# Tuning a helical minibinder against 8-oxo-dGTP diphosphatase

A loop phenylalanine, directly after a pair of glutamates, is the most distinctive residue of this site on 8-oxo-dGTP diphosphatase. The site also includes tryptophan-bearing strands and a loop with adjacent arginines.

Target: MQRIANLLVIQDGKVLLLKKPRRGWYVAPGGKMEAGESVYSAAFREFTEETGATPLEPHLKGIYTMVIRDEANTRTLDEWMLYTFAARGLEGVPFEENREGKLEWHDVSELDTLPMAEGDRMNLKFAAGSPGTQYGTFTYTEEFRLLGADLQQSEERVGP

Starting 74-residue binder: GPVTIADLRAALEAVLANRDDNALFEASQRRFARLADRFPDQLEASGEPLSDEDRRARDRYRSARFDLMREPIQ

Computed backbone of the complex, before any changes:
Amino acid sequence: MQRIANLLVIQDGKVLLLKKPRRGWYVAPGGKMEAGESVYSAAFREFTEETGATPLEPHLKGIYTMVIRDEANTRTLDEWMLYTFAARGLEGVPFEENREGKLEWHDVSELDTLPMAEGDRMNLKFAAGSPGTQYGTFTYTEEFRLLGADLQQSEERVGP
Amino acid sequence: GPVTIADLRAALEAVLANRDDNALFEASQRRFARLADRFPDQLEASGEPLSDEDRRARDRYRSARFDLMREPIQ
Repeated sequence: MQRIANLLVIQDGKVLLLKKPRRGWYVAPGGKMEAGESVYSAAFREFTEETGATPLEPHLKGIYTMVIRDEANTRTLDEWMLYTFAARGLEGVPFEENREGKLEWHDVSELDTLPMAEGDRMNLKFAAGSPGTQYGTFTYTEEFRLLGADLQQSEERVGP
Repeated sequence: GPVTIADLRAALEAVLANRDDNALFEASQRRFARLADRFPDQLEASGEPLSDEDRRARDRYRSARFDLMREPIQ
């Protein structure tokens, strides 16, 4: 099973996103975990590789099972894990583009309307605007129409 | 008929050849995915353990399918 880590930077009321070329859909910078790598290290490494900038104190926001079903919804065709991190700021100047697509700053409110997979929208909106950690399963067709989302969350612990 | 490693290779090459036409790319990608799924099922139906060569081929083409299908999403 593949493990994917992504990282949403929120800075000055904006989020840094990657516009993918095929459909013009937006994602947070991220990619595959390497063998023996922690999800934190993968999120950090992928972000710095893709943007050239360093995220400040990233923290885990979500853990998701991603599922692809056939059109009849009778068989699972694929499944992977997604680990979403957030950071409040970065150091350096991000690239304008890379081999994966274009890097763009968008107002946090644009997460409501930008083209993206609907499960990614729910994930990134939580990462940008909600306390605690989200868990769940996003189920899609092969064409990435969302069939369902089964979500849970926990609050941050407030220490003594 | 049976899915061969040559069938999988040709299908993957078609995906790469169509990378600049979104409609053809997506159609080629779906065809490749169906062949890549049928290959493991075909081997399992034989009742024989996978050879190391067939196991490596299966894993290689499953990984390629995963990478190509997920381009637009996380």

All structures and outcomes here were computed, not measured. Each mutant was built on and compared with the best design so far, called the reference.

## 1. F25D/I73M

Bearing F25D/I73M, the binder was predicted to bind less strongly. The substitutions put a charge in helix 2 and a more flexible side chain in helix 3. Neither the start nor this mutant docked convincingly, so contacts offered no explanation.

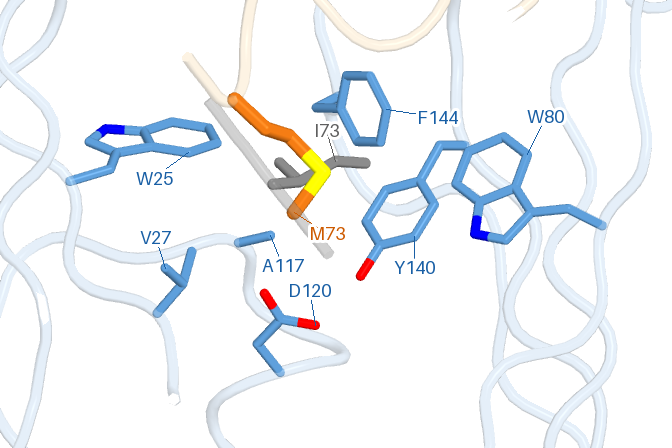
I73M near target Trp25, Trp80 and Phe144, with the old side chain gray, the new one orange and target residues blue. Throughout, dashed lines are the polar contacts of just the one model drawn; the discussion ignores those that don't recur across predictions.

## 2. D67N/I73V

Swapped into the reference, D67N/I73V impaired modelled binding. Neutralizing an acid and shortening a hydrophobic side chain in helix 3 left the binder's placement uncertain.

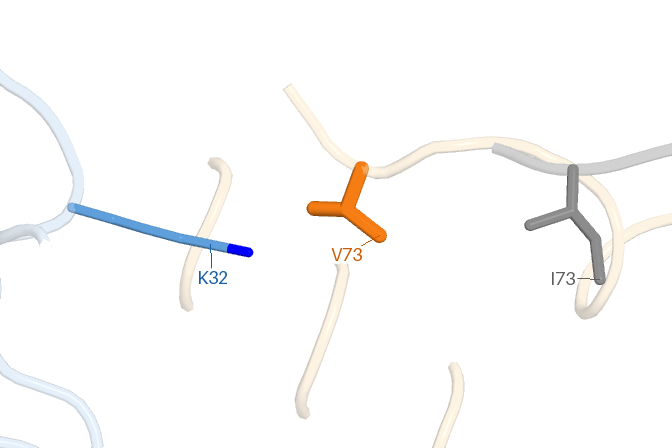
I73V near target Lys32, with the old binder laid onto the new pose.

## 3. F66Y/D67Y

F66Y/D67Y was expected to weaken binding. Neighboring tyrosines in helix 3 offered more aromatic surface, but no reliable complex emerged.

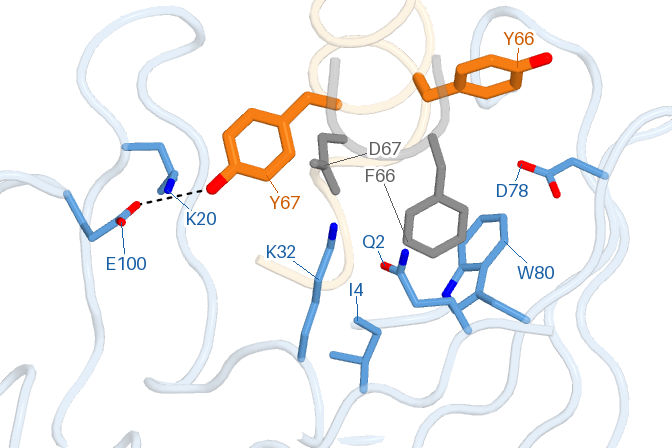
F66Y/D67Y near target Gln2, Lys32 and Trp80.

## 4. R30Y/Q74K

For R30Y/Q74K, the computed call was worse. Helix 2 lost a positive charge and the C-terminus gained one, again without interpretable contacts.

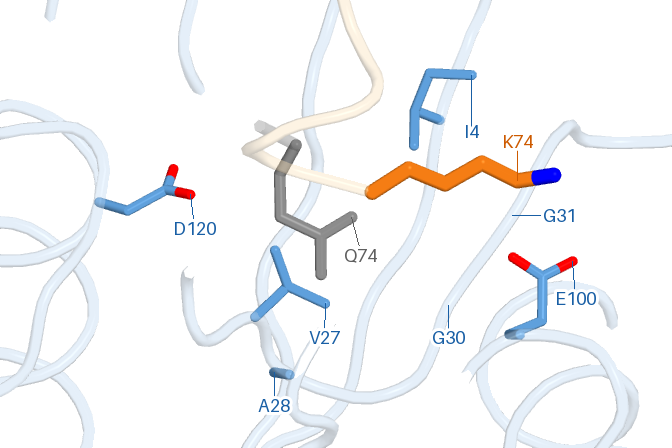
Q74K near target Val27, Glu100 and Asp120.

## 5. R19L/R65Q/M69I

With R19L/R65Q/M69I, predicted binding was weaker. Helices 1 and 3 each lost an arginine, a methionine became branched, and the docking stayed unresolved.

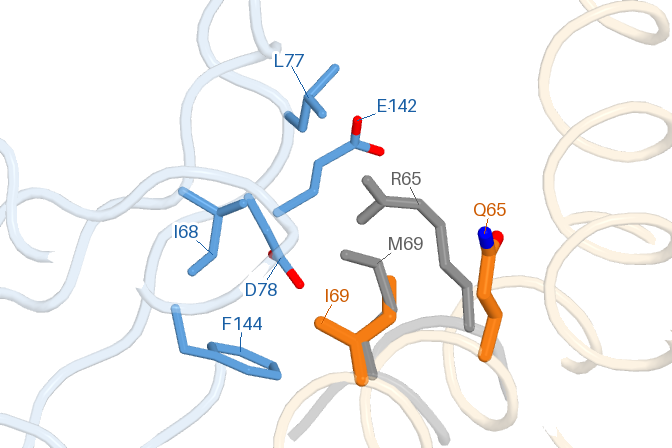
R65Q/M69I near target Ile68, Asp78 and Glu142.

## 6. M69F/E71M/Q74N

Introducing M69F/E71M/Q74N reduced modelled binding. A greasier helix 3 and a shorter terminal amide did not settle the pose, and the start remained the reference.

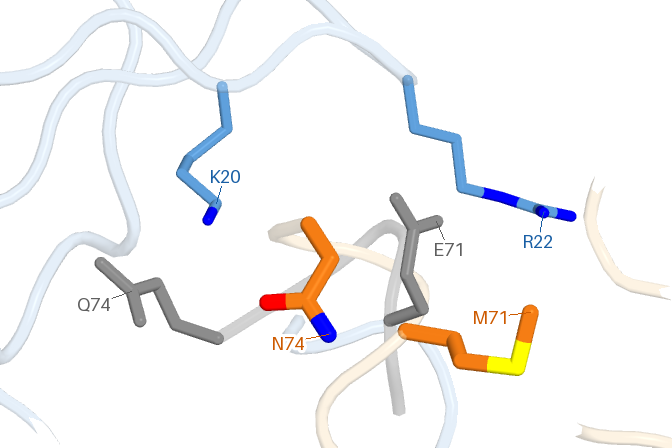
E71M/Q74N near target Lys20 and Arg22, with the old binder laid onto the new pose.

## 7. Q29F/S63A

Q29F/S63A was expected to improve binding greatly, and it became the reference. The binder now docked credibly, yet its Phe29 in helix 2 only grazed target Glu142, and its Ala63 in helix 3 had no consistent partner.

Those contacts did not explain the gain. Alanine favors helices and phenylalanine can pack between them, so the pair may have steadied the fold, though neither was tested alone.

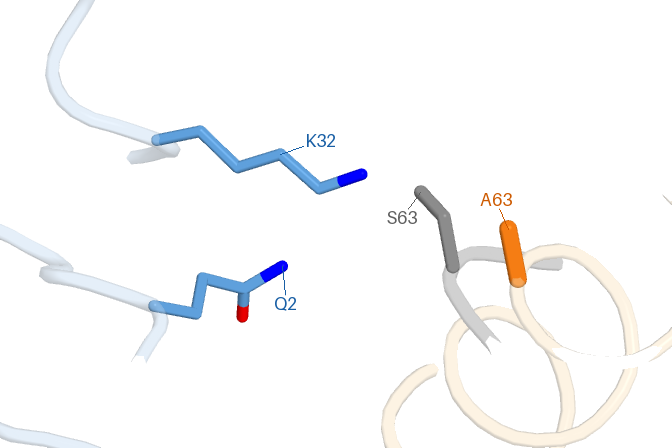
S63A near target Gln2 and Lys32.

## 8. N22V/F29Y/R70G

The prediction for N22V/F29Y/R70G was far worse, with no dependable pose. Binder Asn22 and Phe29 had only brushed the target, whereas Arg70 in helix 3 had hydrogen-bonded to target Gln2, paired with Asp78 and rested on Trp80. Glycine, which lacks a side chain and loosens helices, was the likeliest culprit.

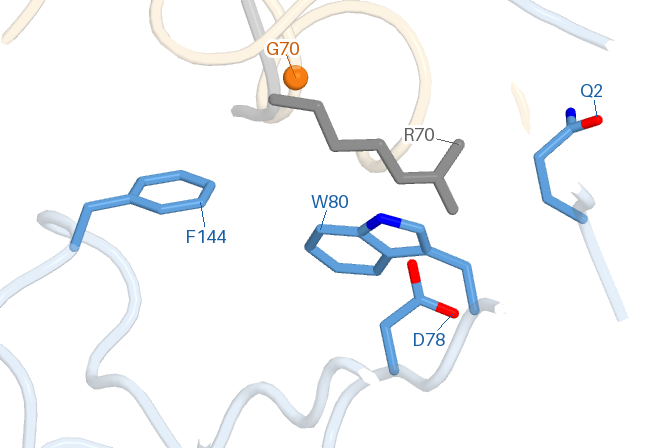
R70G near target Gln2, Asp78 and Trp80.

## 9. R65G/R70Q/E71K

Carrying R65G/R70Q/E71K, the binder was predicted to bind far less strongly and lost its defined placement. Its Arg65, Arg70 and Glu71 had formed salt bridges with target Glu142, Asp78 and Lys20, respectively. Removing or reversing those charges probably spoiled the electrostatic match along helix 3.

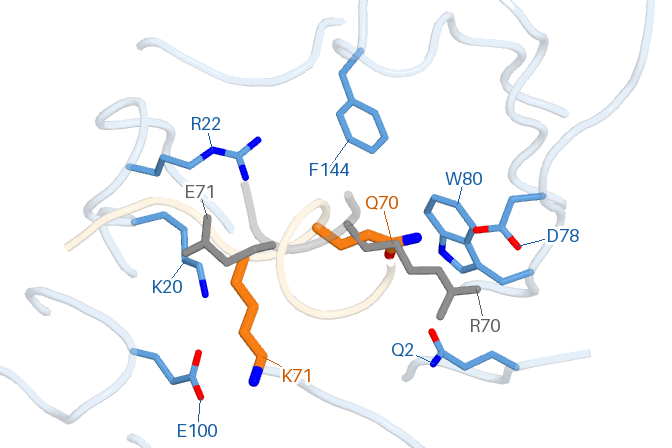
R70Q/E71K laid onto the earlier pose, near target Lys20, Asp78 and Trp80.

## 10. N22Q/M69W

Placed in the reference, N22Q/M69W sharply impaired modelled binding. Binder Gln22 now leaned on target Arg23. Binder Met69 had lain against target Ile68, Asp78 and Glu142; tryptophan traded Asp78 for Phe144 and added hydrogen bonds to Arg22 and Glu142.

However, binder Arg65, Arg70 and Glu71 lost their salt bridges. The bulky ring may have disturbed more than its new contacts repaid.

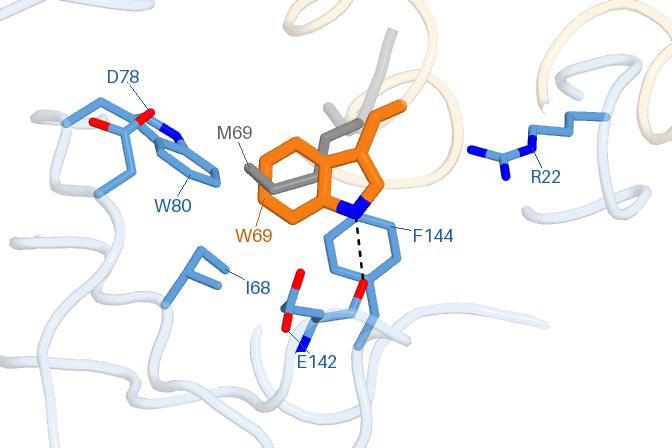
M69W near target Ile68, Glu142 and Phe144.

## 11. E26D/Q74I

E26D/Q74I was expected to leave binding about as it was, and was not kept. The shorter acid in helix 2 held target Arg22 but released Arg23. The terminal isoleucine gained packing against target Trp80, while hydrogen bonds to target Gln2 disappeared. These effects plausibly cancelled.

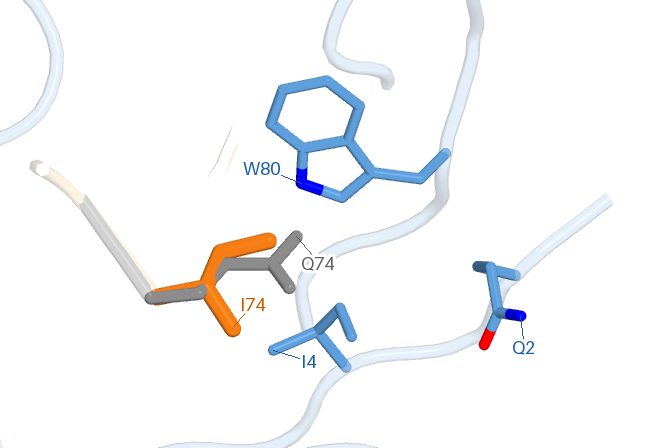
Q74I near target Gln2, Ile4 and Trp80.

## 12. F25S/L68Q/E71Q

For F25S/L68Q/E71Q, the computed call was much worse, and the docking became unreliable. Binder Phe25 had lain against target Arg22, the backbone of binder Leu68 had hydrogen-bonded to that arginine, and binder Glu71 had paired with target Lys20. Neutral polar replacements probably loosened the hold on this basic stretch.

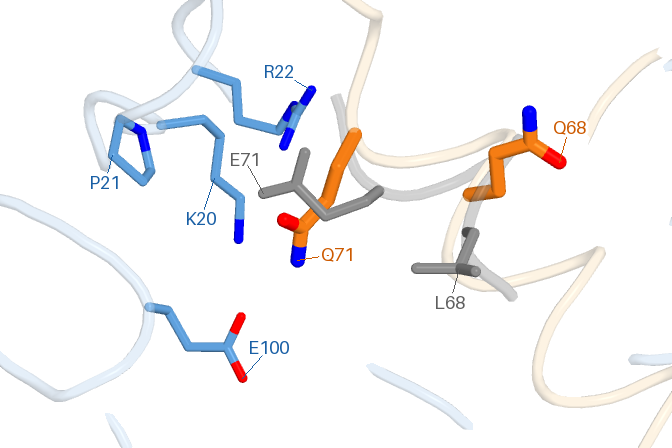
L68Q/E71Q near target Lys20, Pro21 and Arg22.

## 13. E26A/F29Y/R70Y

Bearing E26A/F29Y/R70Y, the binder had far weaker predicted binding and no trustworthy placement. Alanine could not replace the salt bridges to target Arg22 and Arg23, nor tyrosine the one to target Asp78. F29Y also appeared in mutant 8, so its hydroxyl may have contributed.

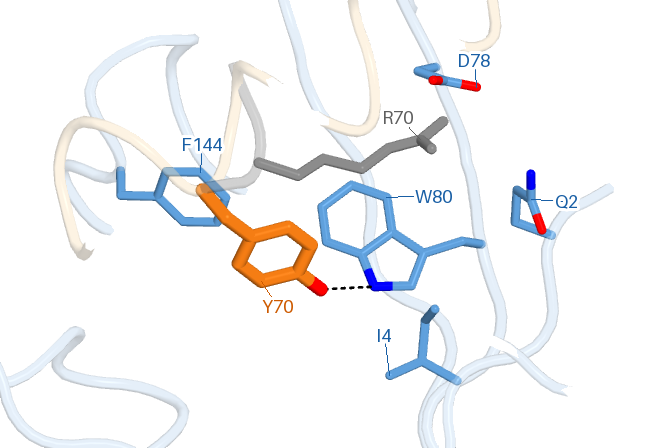
R70Y near target Asp78, Trp80 and Phe144.

## 14. P72L/I73Y

Swapped into the reference, P72L/I73Y boosted modelled binding and was carried forward. Binder Pro72 had packed against target Arg22 and Arg23, which leucine only skimmed. Binder Ile73 had sat on target Trp25, Trp80 and Phe144; tyrosine instead lay along Glu142, Glu143 and Phe144, with a backbone hydrogen bond to Arg23.

The pose shifted, and target Arg22 exchanged its links to binder Glu26 and Leu68 for hydrogen bonds with binder Arg19 and Asn22. Removing proline may have regularized the end of helix 3, while the broad ring may have suited the target's loop.

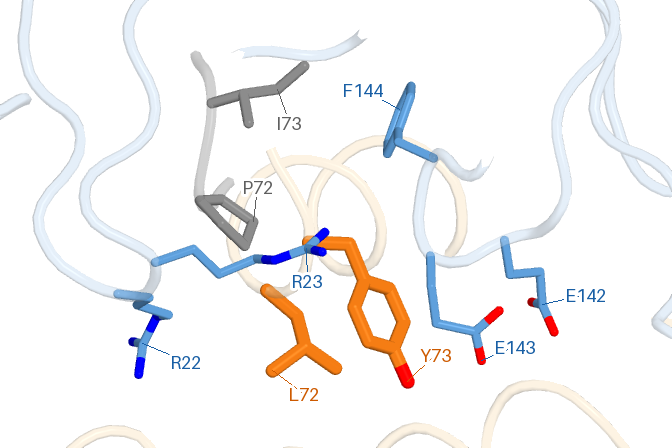
P72L/I73Y near target Arg23, Glu143 and Phe144, with the old binder laid onto the new pose.

## 15. E71K/Y73R

E71K/Y73R was expected to weaken binding severely. Binder Arg73 kept tyrosine's packing partners and gained a salt bridge to target Glu143, but lost the backbone bond to target Arg23. Binder Glu71 had by now paired with target Arg22, which lysine hardly reached. That charge reversal, also present in mutant 9, plausibly outweighed the new bridge.

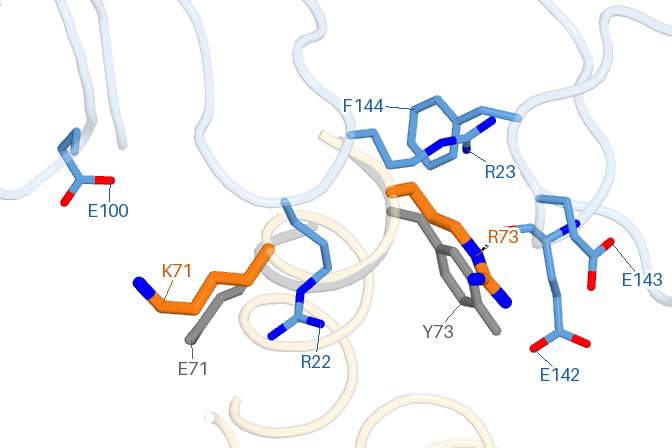
E71K/Y73R near target Arg22, Glu143 and Phe144.

## 16. R30D/R65G

The prediction for R30D/R65G was far worse, without a convincing complex. Binder Arg30 and Arg65 had reached from helices 2 and 3 to target Glu143 and Glu142, respectively. Neither replacement could form those salt bridges, and aspartate probably added repulsion.

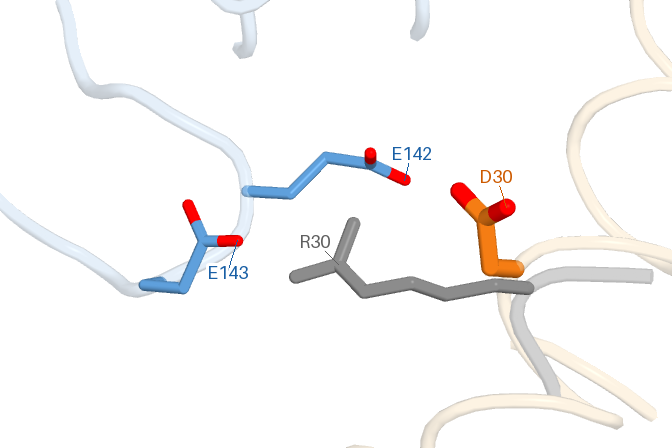
R30D laid onto the earlier pose, near target Glu142 and Glu143.

## 17. P40L/L50I/Q74K

With P40L/L50I/Q74K, the binder was predicted to bind more strongly and became the reference. Its Lys74 retained glutamine's packing against target Val27 and Phe144, added Ala117 and formed a salt bridge with Asp120. Lysine's long stem and charged tip suit such a hydrophobic patch beside an acid. Binder Arg34 also paired with target Glu142, while binder Asp37 released target Arg75.

Binder positions 40 (helix 2) and 50 (a loop) made no lasting target contact before or after, but could have helped through the fold. Q74K had not rescued mutant 4, so any benefit probably depended on context.

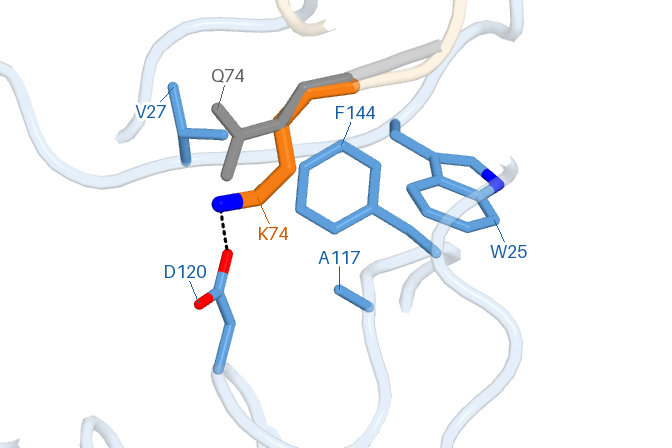
Q74K near target Val27, Ala117, Asp120 and Phe144.

## 18. A33N/R62Y

Introducing A33N/R62Y greatly reduced modelled binding. Binder Asn33 hydrogen-bonded to target Glu142, which alanine had scarcely met, but binder Arg34 lost its bridge to that acid. In helix 3, tyrosine gave up Arg62's hydrogen bond to the backbone of target Leu77. Either loss could have mattered.

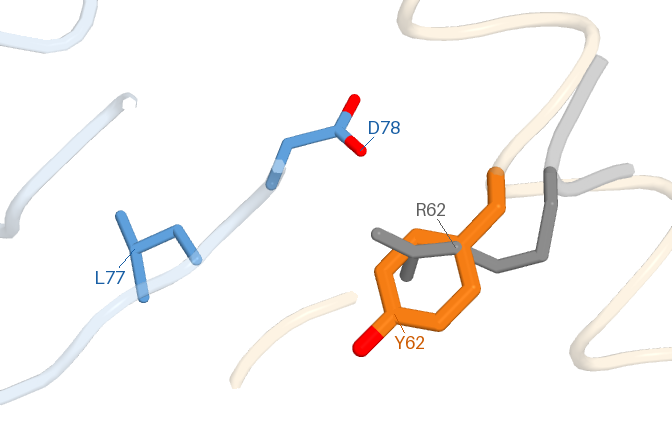
R62Y near target Leu77 and Asp78.

## 19. R62Q/D67F

R62Q/D67F was expected to weaken binding markedly. The shorter glutamine lost the bond to target Leu77, and phenylalanine abandoned the salt bridge to target Lys32 without finding a steady partner. Binder Arg34 again let go of target Glu142, and new contacts with target Arg75 apparently did not compensate.

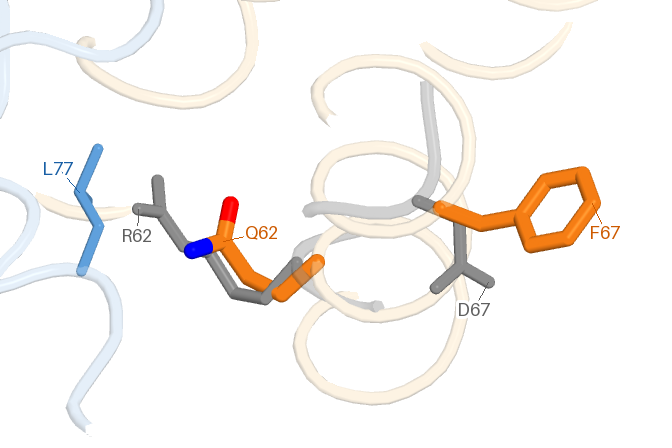
R62Q/D67F near target Leu77, with the old binder laid onto the new pose.

## What the target wants

The best design was mutant 17, combining Q29F/P40L/L50I/S63A/P72L/I73Y/Q74K. It had a confidently modelled interface and far better predicted binding than the start.

Final binder: GPVTIADLRAALEAVLANRDDNALFEASFRRFARLADRFLDQLEASGEPISDEDRRARDRYRAARFDLMRELYK

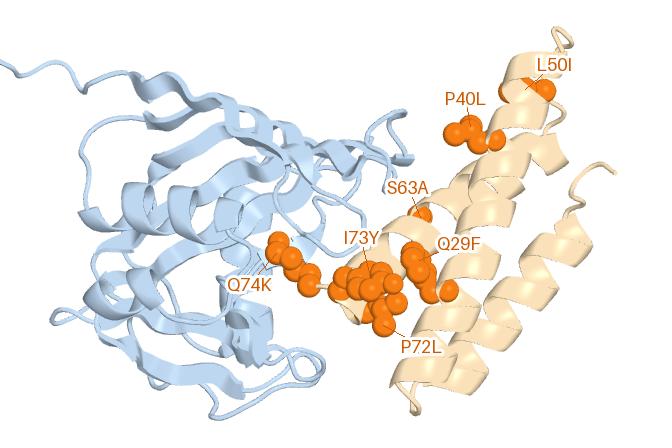
The final complex, with the target pale blue, the binder pale orange and side chains that differ from the start as orange spheres.

The predictions favored a hydrophobic center on helix 3, with binder Phe66 and Met69 against target Trp80, and binder Met69, Arg70 and Tyr73 against target Phe144. Matched charges surrounded it. Binder arginines at 30, 34 and 65 met target Glu142 and Glu143, and a lysine at 74 met target Asp120. Binder acids at 41, 67 and 71 met target Arg75, Lys32 and Arg22, respectively, while binder Arg62 supplied a long hydrogen-bond donor for the target's backbone. The binder's Phe29/Ala63 pair was also favored despite little direct contact.

The predictions disfavored glycine in helix 3, reversed charges at binder positions 30 and 71, tryptophan at 69, and replacing the arginines at 62, 65 or 70. Each came with other substitutions, so these cautions remain inferences, but added contacts repeatedly failed to repay broken salt bridges.